# An antibody against the ribonuclease P protein

An arginine in a loop of the ribonuclease P protein component from Lactobacillales offers an antibody a long, positively charged side chain to grip. Around it lie strands and helices with both nonpolar and charged residues. Nothing here was measured: structures and outcomes alike are computed predictions.

Target: MKKSYRVKSEKDFQALFSKGKSYANRKFVIYRLAKEQPHYRLGLSVSKKLGNAVTRNLIKRRLRHIVMALDLKDCHHDIVIIARKGVEGLTYQEMKSNLIHVLKIADLL

Starting antibody Fv: VH: QVQLKESGPGLVAPSQSLSITCTVSGFWDKYMIVSWIRQPPGKGLEWLGVILYLNYKEYNSAFLSRLSISKDNSKSQVFLKMNSLQTDDTAIYYCVRDYDLLLDVWGAGTTVTVSS VL: DVLMTQTPLSLPVSLGDQASISCRSSQSLDFYDGLILLEWYLQKPGQSPQLLIYKASERFSGVPDRFSGSGSGTDFTLKINRVEAEDLGLYYCFQTLDDPNTFGGGTKLEIK

Structure prediction before any mutation:
Amino acid sequence: MKKSYRVKSEKDFQALFSKGKSYANRKFVIYRLAKEQPHYRLGLSVSKKLGNAVTRNLIKRRLRHIVMALDLKDCHHDIVIIARKGVEGLTYQEMKSNLIHVLKIADLL
Amino acid sequence: QVQLKESGPGLVAPSQSLSITCTVSGFWDKYMIVSWIRQPPGKGLEWLGVILYLNYKEYNSAFLSRLSISKDNSKSQVFLKMNSLQTDDTAIYYCVRDYDLLLDVWGAGTTVTVSS
Amino acid sequence: DVLMTQTPLSLPVSLGDQASISCRSSQSLDFYDGLILLEWYLQKPGQSPQLLIYKASERFSGVPDRFSGSGSGTDFTLKINRVEAEDLGLYYCFQTLDDPNTFGGGTKLEIK
Repeated sequence: MKKSYRVKSEKDFQALFSKGKSYANRKFVIYRLAKEQPHYRLGLSVSKKLGNAVTRNLIKRRLRHIVMALDLKDCHHDIVIIARKGVEGLTYQEMKSNLIHVLKIADLL
Repeated sequence: QVQLKESGPGLVAPSQSLSITCTVSGFWDKYMIVSWIRQPPGKGLEWLGVILYLNYKEYNSAFLSRLSISKDNSKSQVFLKMNSLQTDDTAIYYCVRDYDLLLDVWGAGTTVTVSS
Repeated sequence: DVLMTQTPLSLPVSLGDQASISCRSSQSLDFYDGLILLEWYLQKPGQSPQLLIYKASERFSGVPDRFSGSGSGTDFTLKINRVEAEDLGLYYCFQTLDDPNTFGGGTKLEIK
């Protein structure tokens, strides 16, 4: 994923959490915040509770691949996807299915 | 607009199996999440399990060995099967839509009585 | 499993009274910044449960403003200002932090 599509600064994460709207399903939480920007930006949060660094990096890589493969709506939001307990046990297709579902709930897909 | 309706056997003998069908009308989406919840007579609500898009399932551990949830997208139906029934499995059984972690649409419930 | 404990088990009231129902969880229901995974449901006599409150304090669509939820962490309260006859029934708190999701034991709101 291109660096311009990533939420990077701590200030931007804090704005997302304090001012953004939240949506959830059993596997993911999404925060979204409308921004004056040419496209969406994506942050990923995978807690240490879900596994060691190898496991967490695998989850993040899969989530990035899924989001990049999806055609998000003409979106100008900052978006954070937070993995919940149980994501570490999902296959790629199960991860994709749950992510599509919560993105639709969040009106992003 | 979305409606859920449970259809079950009513009376079942101990040691037998329970099968309940939840039929969804108004709107069906293959991404729809359905949970099963029961309520024994005079008691509170008990979450049984859930089924998602790719037949991913989670069950309450107390029922894990004898509970099975499945669905048929072509019929807009979700199925609950529970084996080895005992009299304390007597309850009203509900299918419920899970949207944004909210149990927002409930079926009317179907009463199952386990008695010899 | 997350244990949900409600008090009282029975709450006798007169119409027009204020009512307060407590729910306590065995672990914090705060999930990430500002999200609280606690809901309240009402089951009226002879009916299926219906959603009242989500995210601890947000009223679901169509729920009268006499219902209010509050709390965070492990302690939560549902309040009913000026109880009406249609408010009578069983109240349940419900957590969606962890699987299995779990209900409280219920509180019966009934006439004195």

H: and L: mark the antibody's heavy and light chains, each numbered sequentially, and residues without a prefix belong to the target. Each design is built on the current lead and compared with it, beginning with the starting antibody.

## The first and second CDRs and the Arg26 loop

What happens with H:Ile33 to Phe and L:Phe31 to Trp? Predicted affinity falls sharply. In the lead, H:Ile33 rests against His101, while L:Phe31 lies on Val29, Ile82 and Arg84. Both substitutions add bulk, but the variant has no reliable modelled pose, so neither can be singled out.

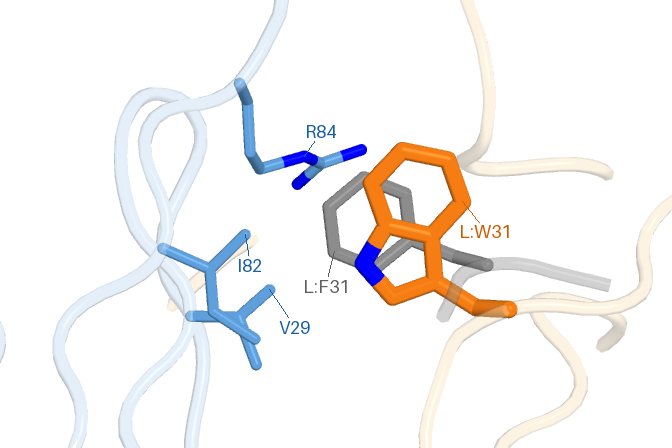
L:Phe31 to Trp near Val29, Ile82 and Arg84, with the variant laid onto the earlier pose, the old side chain gray, the new one orange and target residues blue. In every panel, a dashed line is a polar contact in that particular model; the text follows the consensus of the predictions, so the two can differ.

How does the antibody fare with H:Tyr56 to Val and L:Asn101 to Tyr? The pair is predicted to be deleterious. H:Tyr56 spans Lys27, Leu90 and Glu94, and L:Asn101 hydrogen-bonds to Arg26. Valine has less reach and tyrosine lacks the small amide, either of which might matter, though the new binding geometry is uncertain.

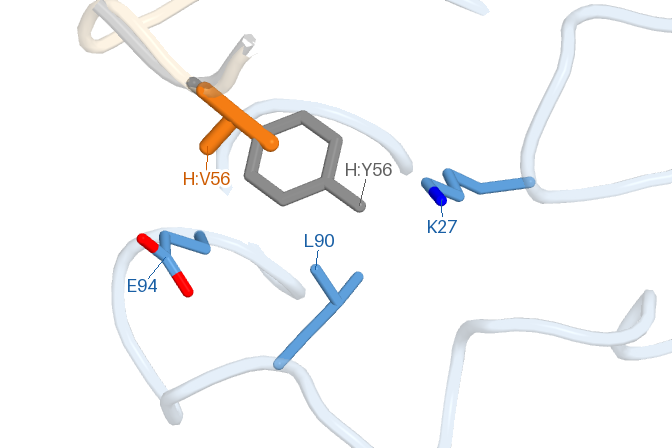
H:Tyr56 to Val, with Lys27, Leu90 and Glu94.

What comes of combining H:Leu101 to Tyr, L:Gly34 to Tyr and L:Leu97 to Trp? There is a large fall in predicted affinity. In the lead, H:Leu101 nestles against Ala24, Asn25 and Arg26, L:Leu97 bonds to Arg84 through its backbone, and L:Gly34 makes no lasting contact. The added rings may disturb these loops, but there is no dependable pose to confirm it.

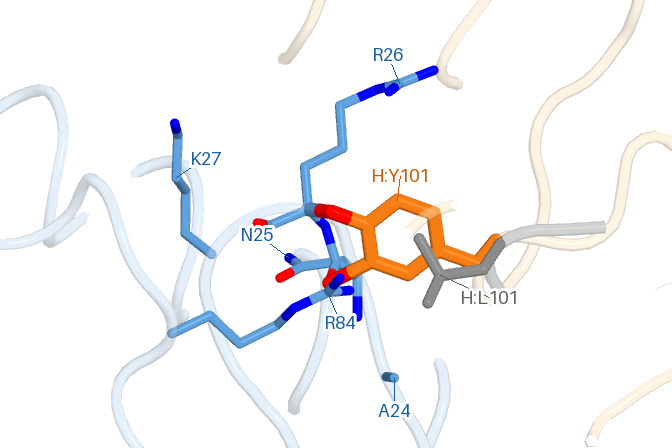
H:Leu101 to Tyr, with Ala24, Asn25, Arg26, Lys27 and Arg84.

## The heavy chain and the Ser97 helix

What is the effect of H:Leu54 to Asp with H:Asp100 to Gly? Predicted affinity rises greatly, and this design becomes the current lead. Where leucine simply leans on Ser97, aspartate forms a hydrogen bond, which plausibly suits this polar part of the helix. H:Leu52 also gains contact with Asn98.

H:Gly100 gives up the old hydrogen bond to the Ala24 backbone and only grazes Ala24 and Ile105. Removing a charge beside nonpolar Ile105 may compensate, but the contributions of the substitutions cannot be separated.

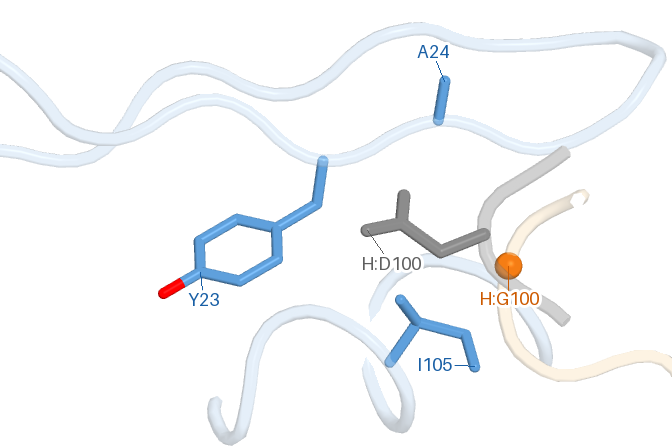
H:Asp100 to Gly, with Tyr23, Ala24 and Ile105.

And if H:Tyr53 to Phe, H:Asp98 to Glu and L:Asp99 to Glu are added? The combination is predicted to be strongly beneficial and is carried forward as the current lead. H:Glu98 keeps the salt bridge to Arg26. L:Glu99 forms one too, where the shorter aspartate only brushes Arg26 and Lys27 in the previous lead, so the extra reach probably helps.

Without its hydroxyl, the H:53 ring moves from Ile100 to lie along Ser97, Asn98 and His101. H:Asp54 now bonds to Asn98, H:Tyr31 meets His101, and H:Leu52 shifts from Asn98 to Arg26, while H:Ile33 and H:Trp47 loosen their hold. The gain belongs to the whole set.

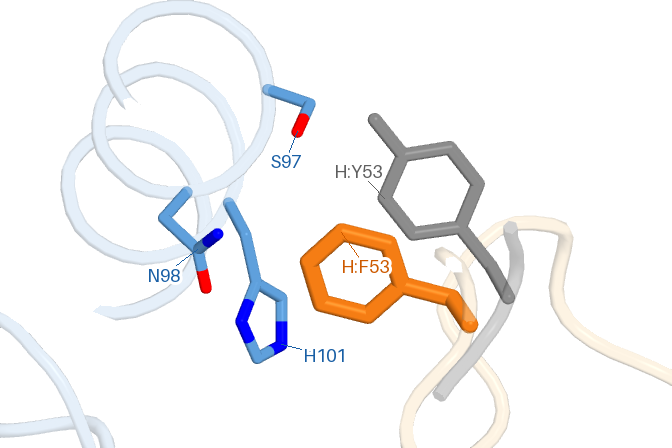
H:Tyr53 to Phe beside Ser97, Asn98 and His101, with the old binder laid onto the new pose.

## Heavy CDR3 and the basic loops

What do H:Tyr99 to Asn and H:Leu101 to Lys do? Predicted affinity drops steeply. Asparagine loses the tyrosine's contact with Ile105. Lysine still touches Ala24 and Asn25, but leaves Arg26 and brings a positive charge close to Arg84, where repulsion is likely. The contact of H:Leu52 with Arg26 and the backbone bond of L:Leu97 to Arg84 also disappear.

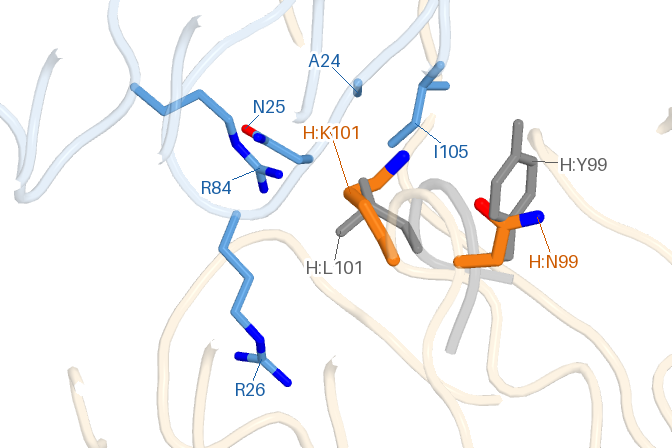
H:Leu101 to Lys and H:Tyr99 to Asn, with Ala24, Asn25, Arg26, Arg84 and Ile105.

How do H:Tyr56 to His and H:Glu98 to Leu compare with the lead? They are predicted to be highly deleterious. Leucine can lie against Arg26 but cannot pair with its charge, so that salt bridge is lost. Histidine hardly reaches Lys27, the tyrosine's partner, and H:Asp54 ends up near the similarly charged Glu94. The missing bridge is a likely cause, though it is not tested alone.

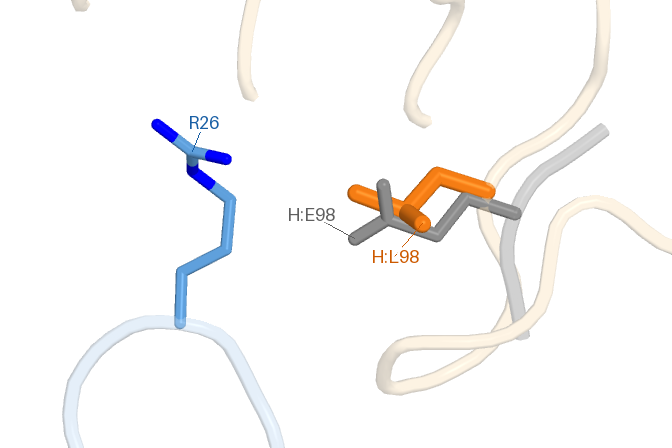
H:Glu98 to Leu, with Arg26.

What follows from H:Leu101 to Trp together with L:Asp98 to Asn? Predicted affinity falls a long way. Tryptophan keeps Ala24 but loses Asn25 and Arg26, suggesting a poor fit in leucine's place. Uncharged L:Asn98 trades a salt bridge to Lys85 for a glancing contact. Again H:Leu52 leaves Arg26 and L:Leu97 loses its bond to Arg84.

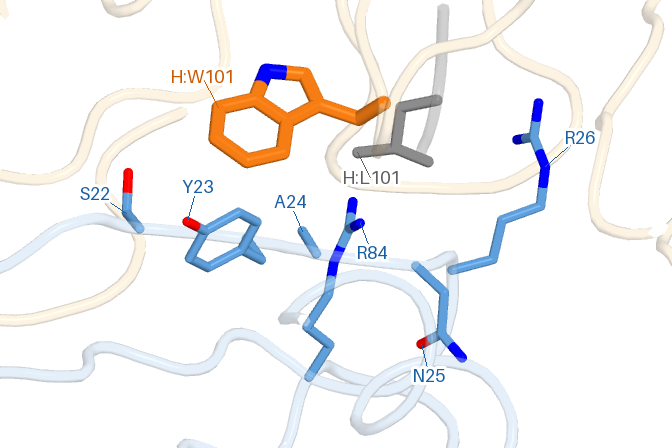
H:Leu101 to Trp, with Ala24, Asn25, Arg26 and Arg84 among the residues drawn.

What about H:Tyr99 to Arg alongside H:Leu101 to Lys? This pair is predicted to be severely deleterious. It replaces the side chains covering Ile105 and the Ala24 to Arg26 stretch with positive ones, facing an already basic surface. Repulsion is a reasonable inference, although the variant cannot be placed on the target with confidence.

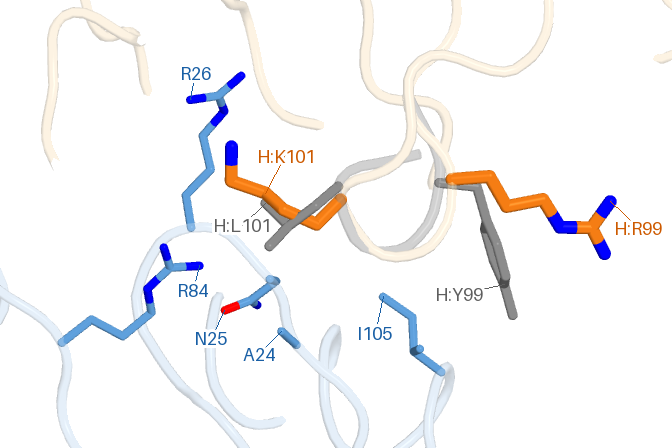
H:Leu101 to Lys and H:Tyr99 to Arg, with Ala24, Asn25, Arg26, Arg84 and Ile105.

## The strands and the surroundings of Arg26

Where do L:Lys55 to Thr and L:Asn101 to Trp leave the design? Its predicted affinity falls. The shorter threonine loses the lysine's hydrogen bonds to the side chain and backbone of Ser22. Tryptophan touches Arg26 without the asparagine's hydrogen bond. Nearby, a backbone bond to the target's Tyr31 passes from L:Asp33 to L:Tyr32, and H:Tyr31 gains Ile100, apparently without making up for the losses.

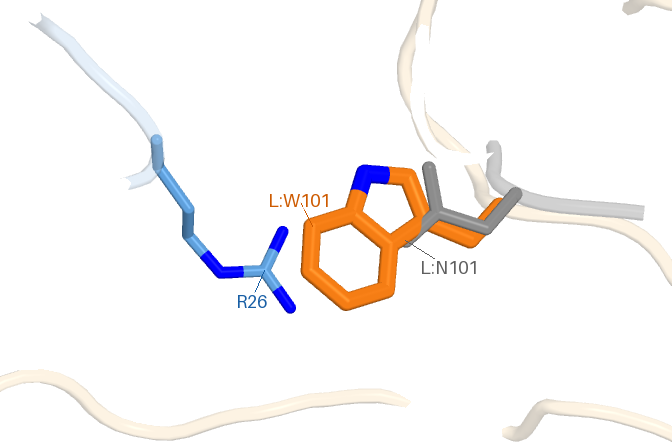
L:Asn101 to Trp, with Arg26.

What results from H:Glu98 to Asn and L:Tyr32 to Ala? The loss in predicted affinity is large. Asparagine makes no lasting contact in place of the Arg26 salt bridge. Alanine gives up the tyrosine's contacts with Phe17 and Ile82 and its hydrogen bond to Ser45, and only skims the target's Tyr31. Other heavy-chain contacts reshuffle along the helix and around Arg26. Either substitution could be responsible.

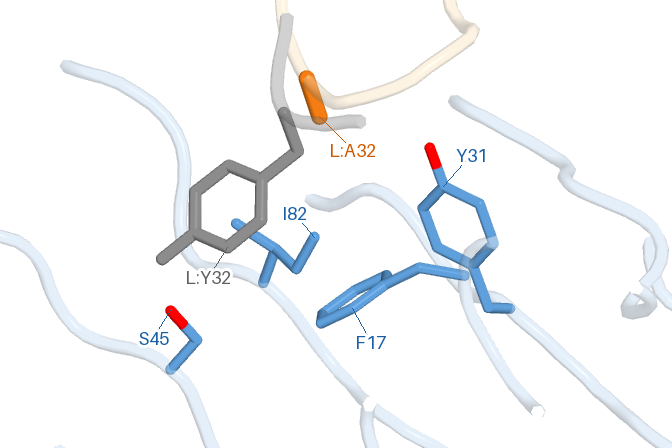
L:Tyr32 to Ala, with the target's Phe17, Tyr31, Ser45 and Ile82.

How does H:Leu101 to Phe work out with L:Asn101 to Asp? Together they are predicted to be very deleterious. Both original residues touch Arg26, the leucine through nonpolar contact and the asparagine through a hydrogen bond. An extra acid might seem suited to arginine, but no trustworthy pose emerges, and its effect cannot be told apart from that of the ring.

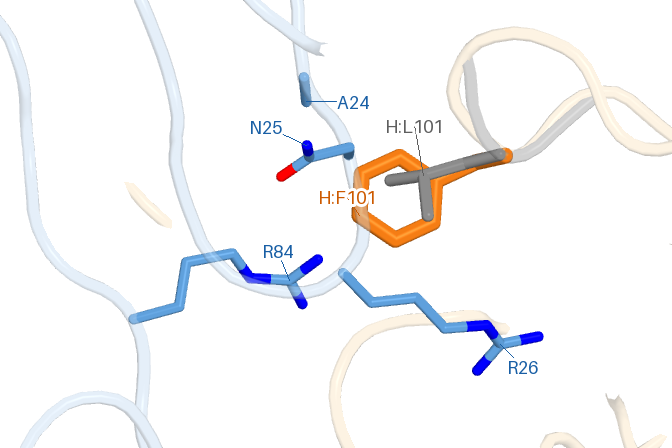
H:Leu101 to Phe, with Ala24, Asn25, Arg26 and Arg84.

## Across the helix and strands

What changes with H:Ile33 to His and L:Lys55 to Asp? Predicted affinity declines sharply. Histidine rests against His101 and hydrogen-bonds to it, where the lead's isoleucine scarcely reaches, and the H:Tyr31 backbone bonds to His101 as well. However, L:Asp55 loses the Ser22 bonds and H:Leu52 leaves Arg26. As with threonine, the lost reach to Ser22 may be costly, and new bonds elsewhere do not guarantee a gain.

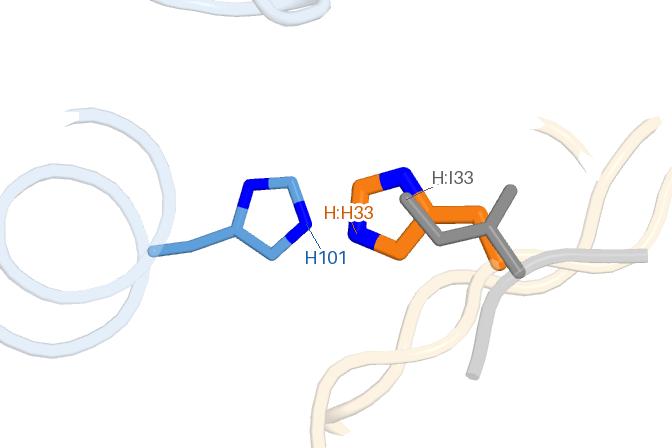
H:Ile33 to His, with His101.

What do H:Phe53 to Ile, H:Tyr56 to His and L:Tyr32 to Gly add up to? They are predicted to be about neutral, and the current lead stays. Isoleucine keeps Asn98 and His101 but not Ser97. Histidine exchanges Lys27 for a hydrogen bond to Glu94. Glycine loses the tyrosine's contacts but makes a backbone bond to the target's Tyr31. H:Tyr31 gains Ile100, while H:Val50 leaves Arg26 and H:Asp54 loses its bond to Asn98.

Gains and losses may cancel. Since H:His56 and the removal of the L:32 ring are tolerated here, replacing H:Glu98 looks the likelier cause of the earlier falls that involved them.

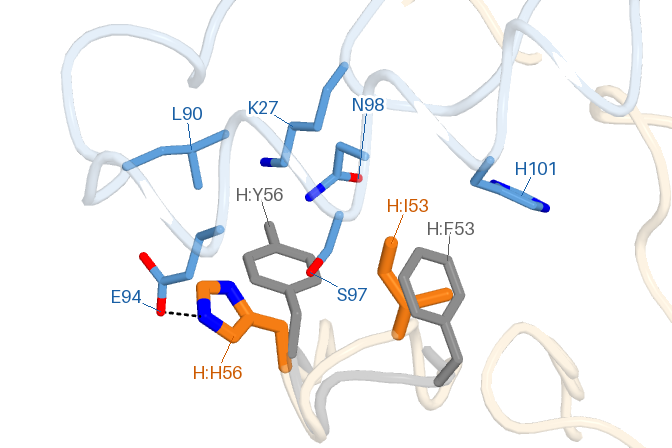
H:Phe53 to Ile and H:Tyr56 to His, with Lys27, Leu90, Glu94, Ser97, Asn98 and His101.

What is the outcome of H:Leu101 to Ile, L:Phe31 to Trp and L:Asp98 to Ser? Predicted affinity falls substantially. Isoleucine still meets Ala24, Asn25 and Arg26, and tryptophan still covers Val29, Ile82 and Arg84. The evident loss is the salt bridge to Lys85, which serine cannot make. That fits the result with L:Asn98, although subtler misfits of the other side chains remain possible.

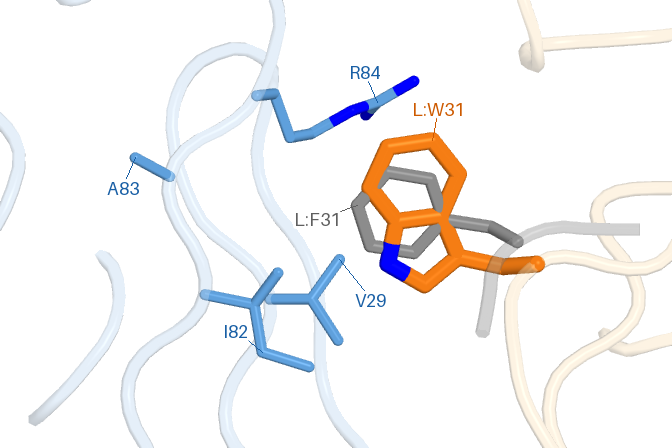
L:Phe31 to Trp, with Val29, Ile82, Ala83 and Arg84.

## What the target wants

The best design overall carries H:Tyr53 to Phe, H:Leu54 to Asp, H:Asp98 to Glu, H:Asp100 to Gly and L:Asp99 to Glu. Its modelled interface is confident, and its predicted affinity is far above that of the starting antibody.

Its sequence: VH: QVQLKESGPGLVAPSQSLSITCTVSGFWDKYMIVSWIRQPPGKGLEWLGVILFDNYKEYNSAFLSRLSISKDNSKSQVFLKMNSLQTDDTAIYYCVREYGLLLDVWGAGTTVTVSS VL: DVLMTQTPLSLPVSLGDQASISCRSSQSLDFYDGLILLEWYLQKPGQSPQLLIYKASERFSGVPDRFSGSGSGTDFTLKINRVEAEDLGLYYCFQTLDEPNTFGGGTKLEIK

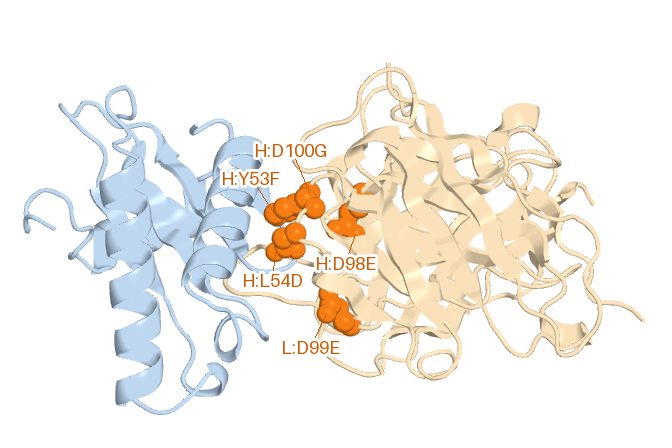
The whole final complex, with the target pale blue, the binder pale orange and side chains that differ from the start as orange spheres.

The predictions favor surrounding Arg26 with glutamates at H:98 and L:99, an asparagine at L:101 and a leucine at H:101. They also favor an acid at L:98 for Lys85 and a long hydrogen-bond donor, lysine, at L:55 for Ser22.

Along the helix, the preferred combination has a nonpolar side chain at H:53, aspartate at H:54, tyrosine at H:99 against Ile105 and glycine at H:100. L:Phe31 covers the strand residues Val29 and Ile82, while H:56 and L:32 appear more adaptable.

Because the substitutions all come in groups, these preferences are inferences. The predictions argue against removing the acids that face Arg26 and Lys85, adding positive charge to heavy CDR3, shortening L:Lys55, and putting aromatic rings at H:101 or L:101.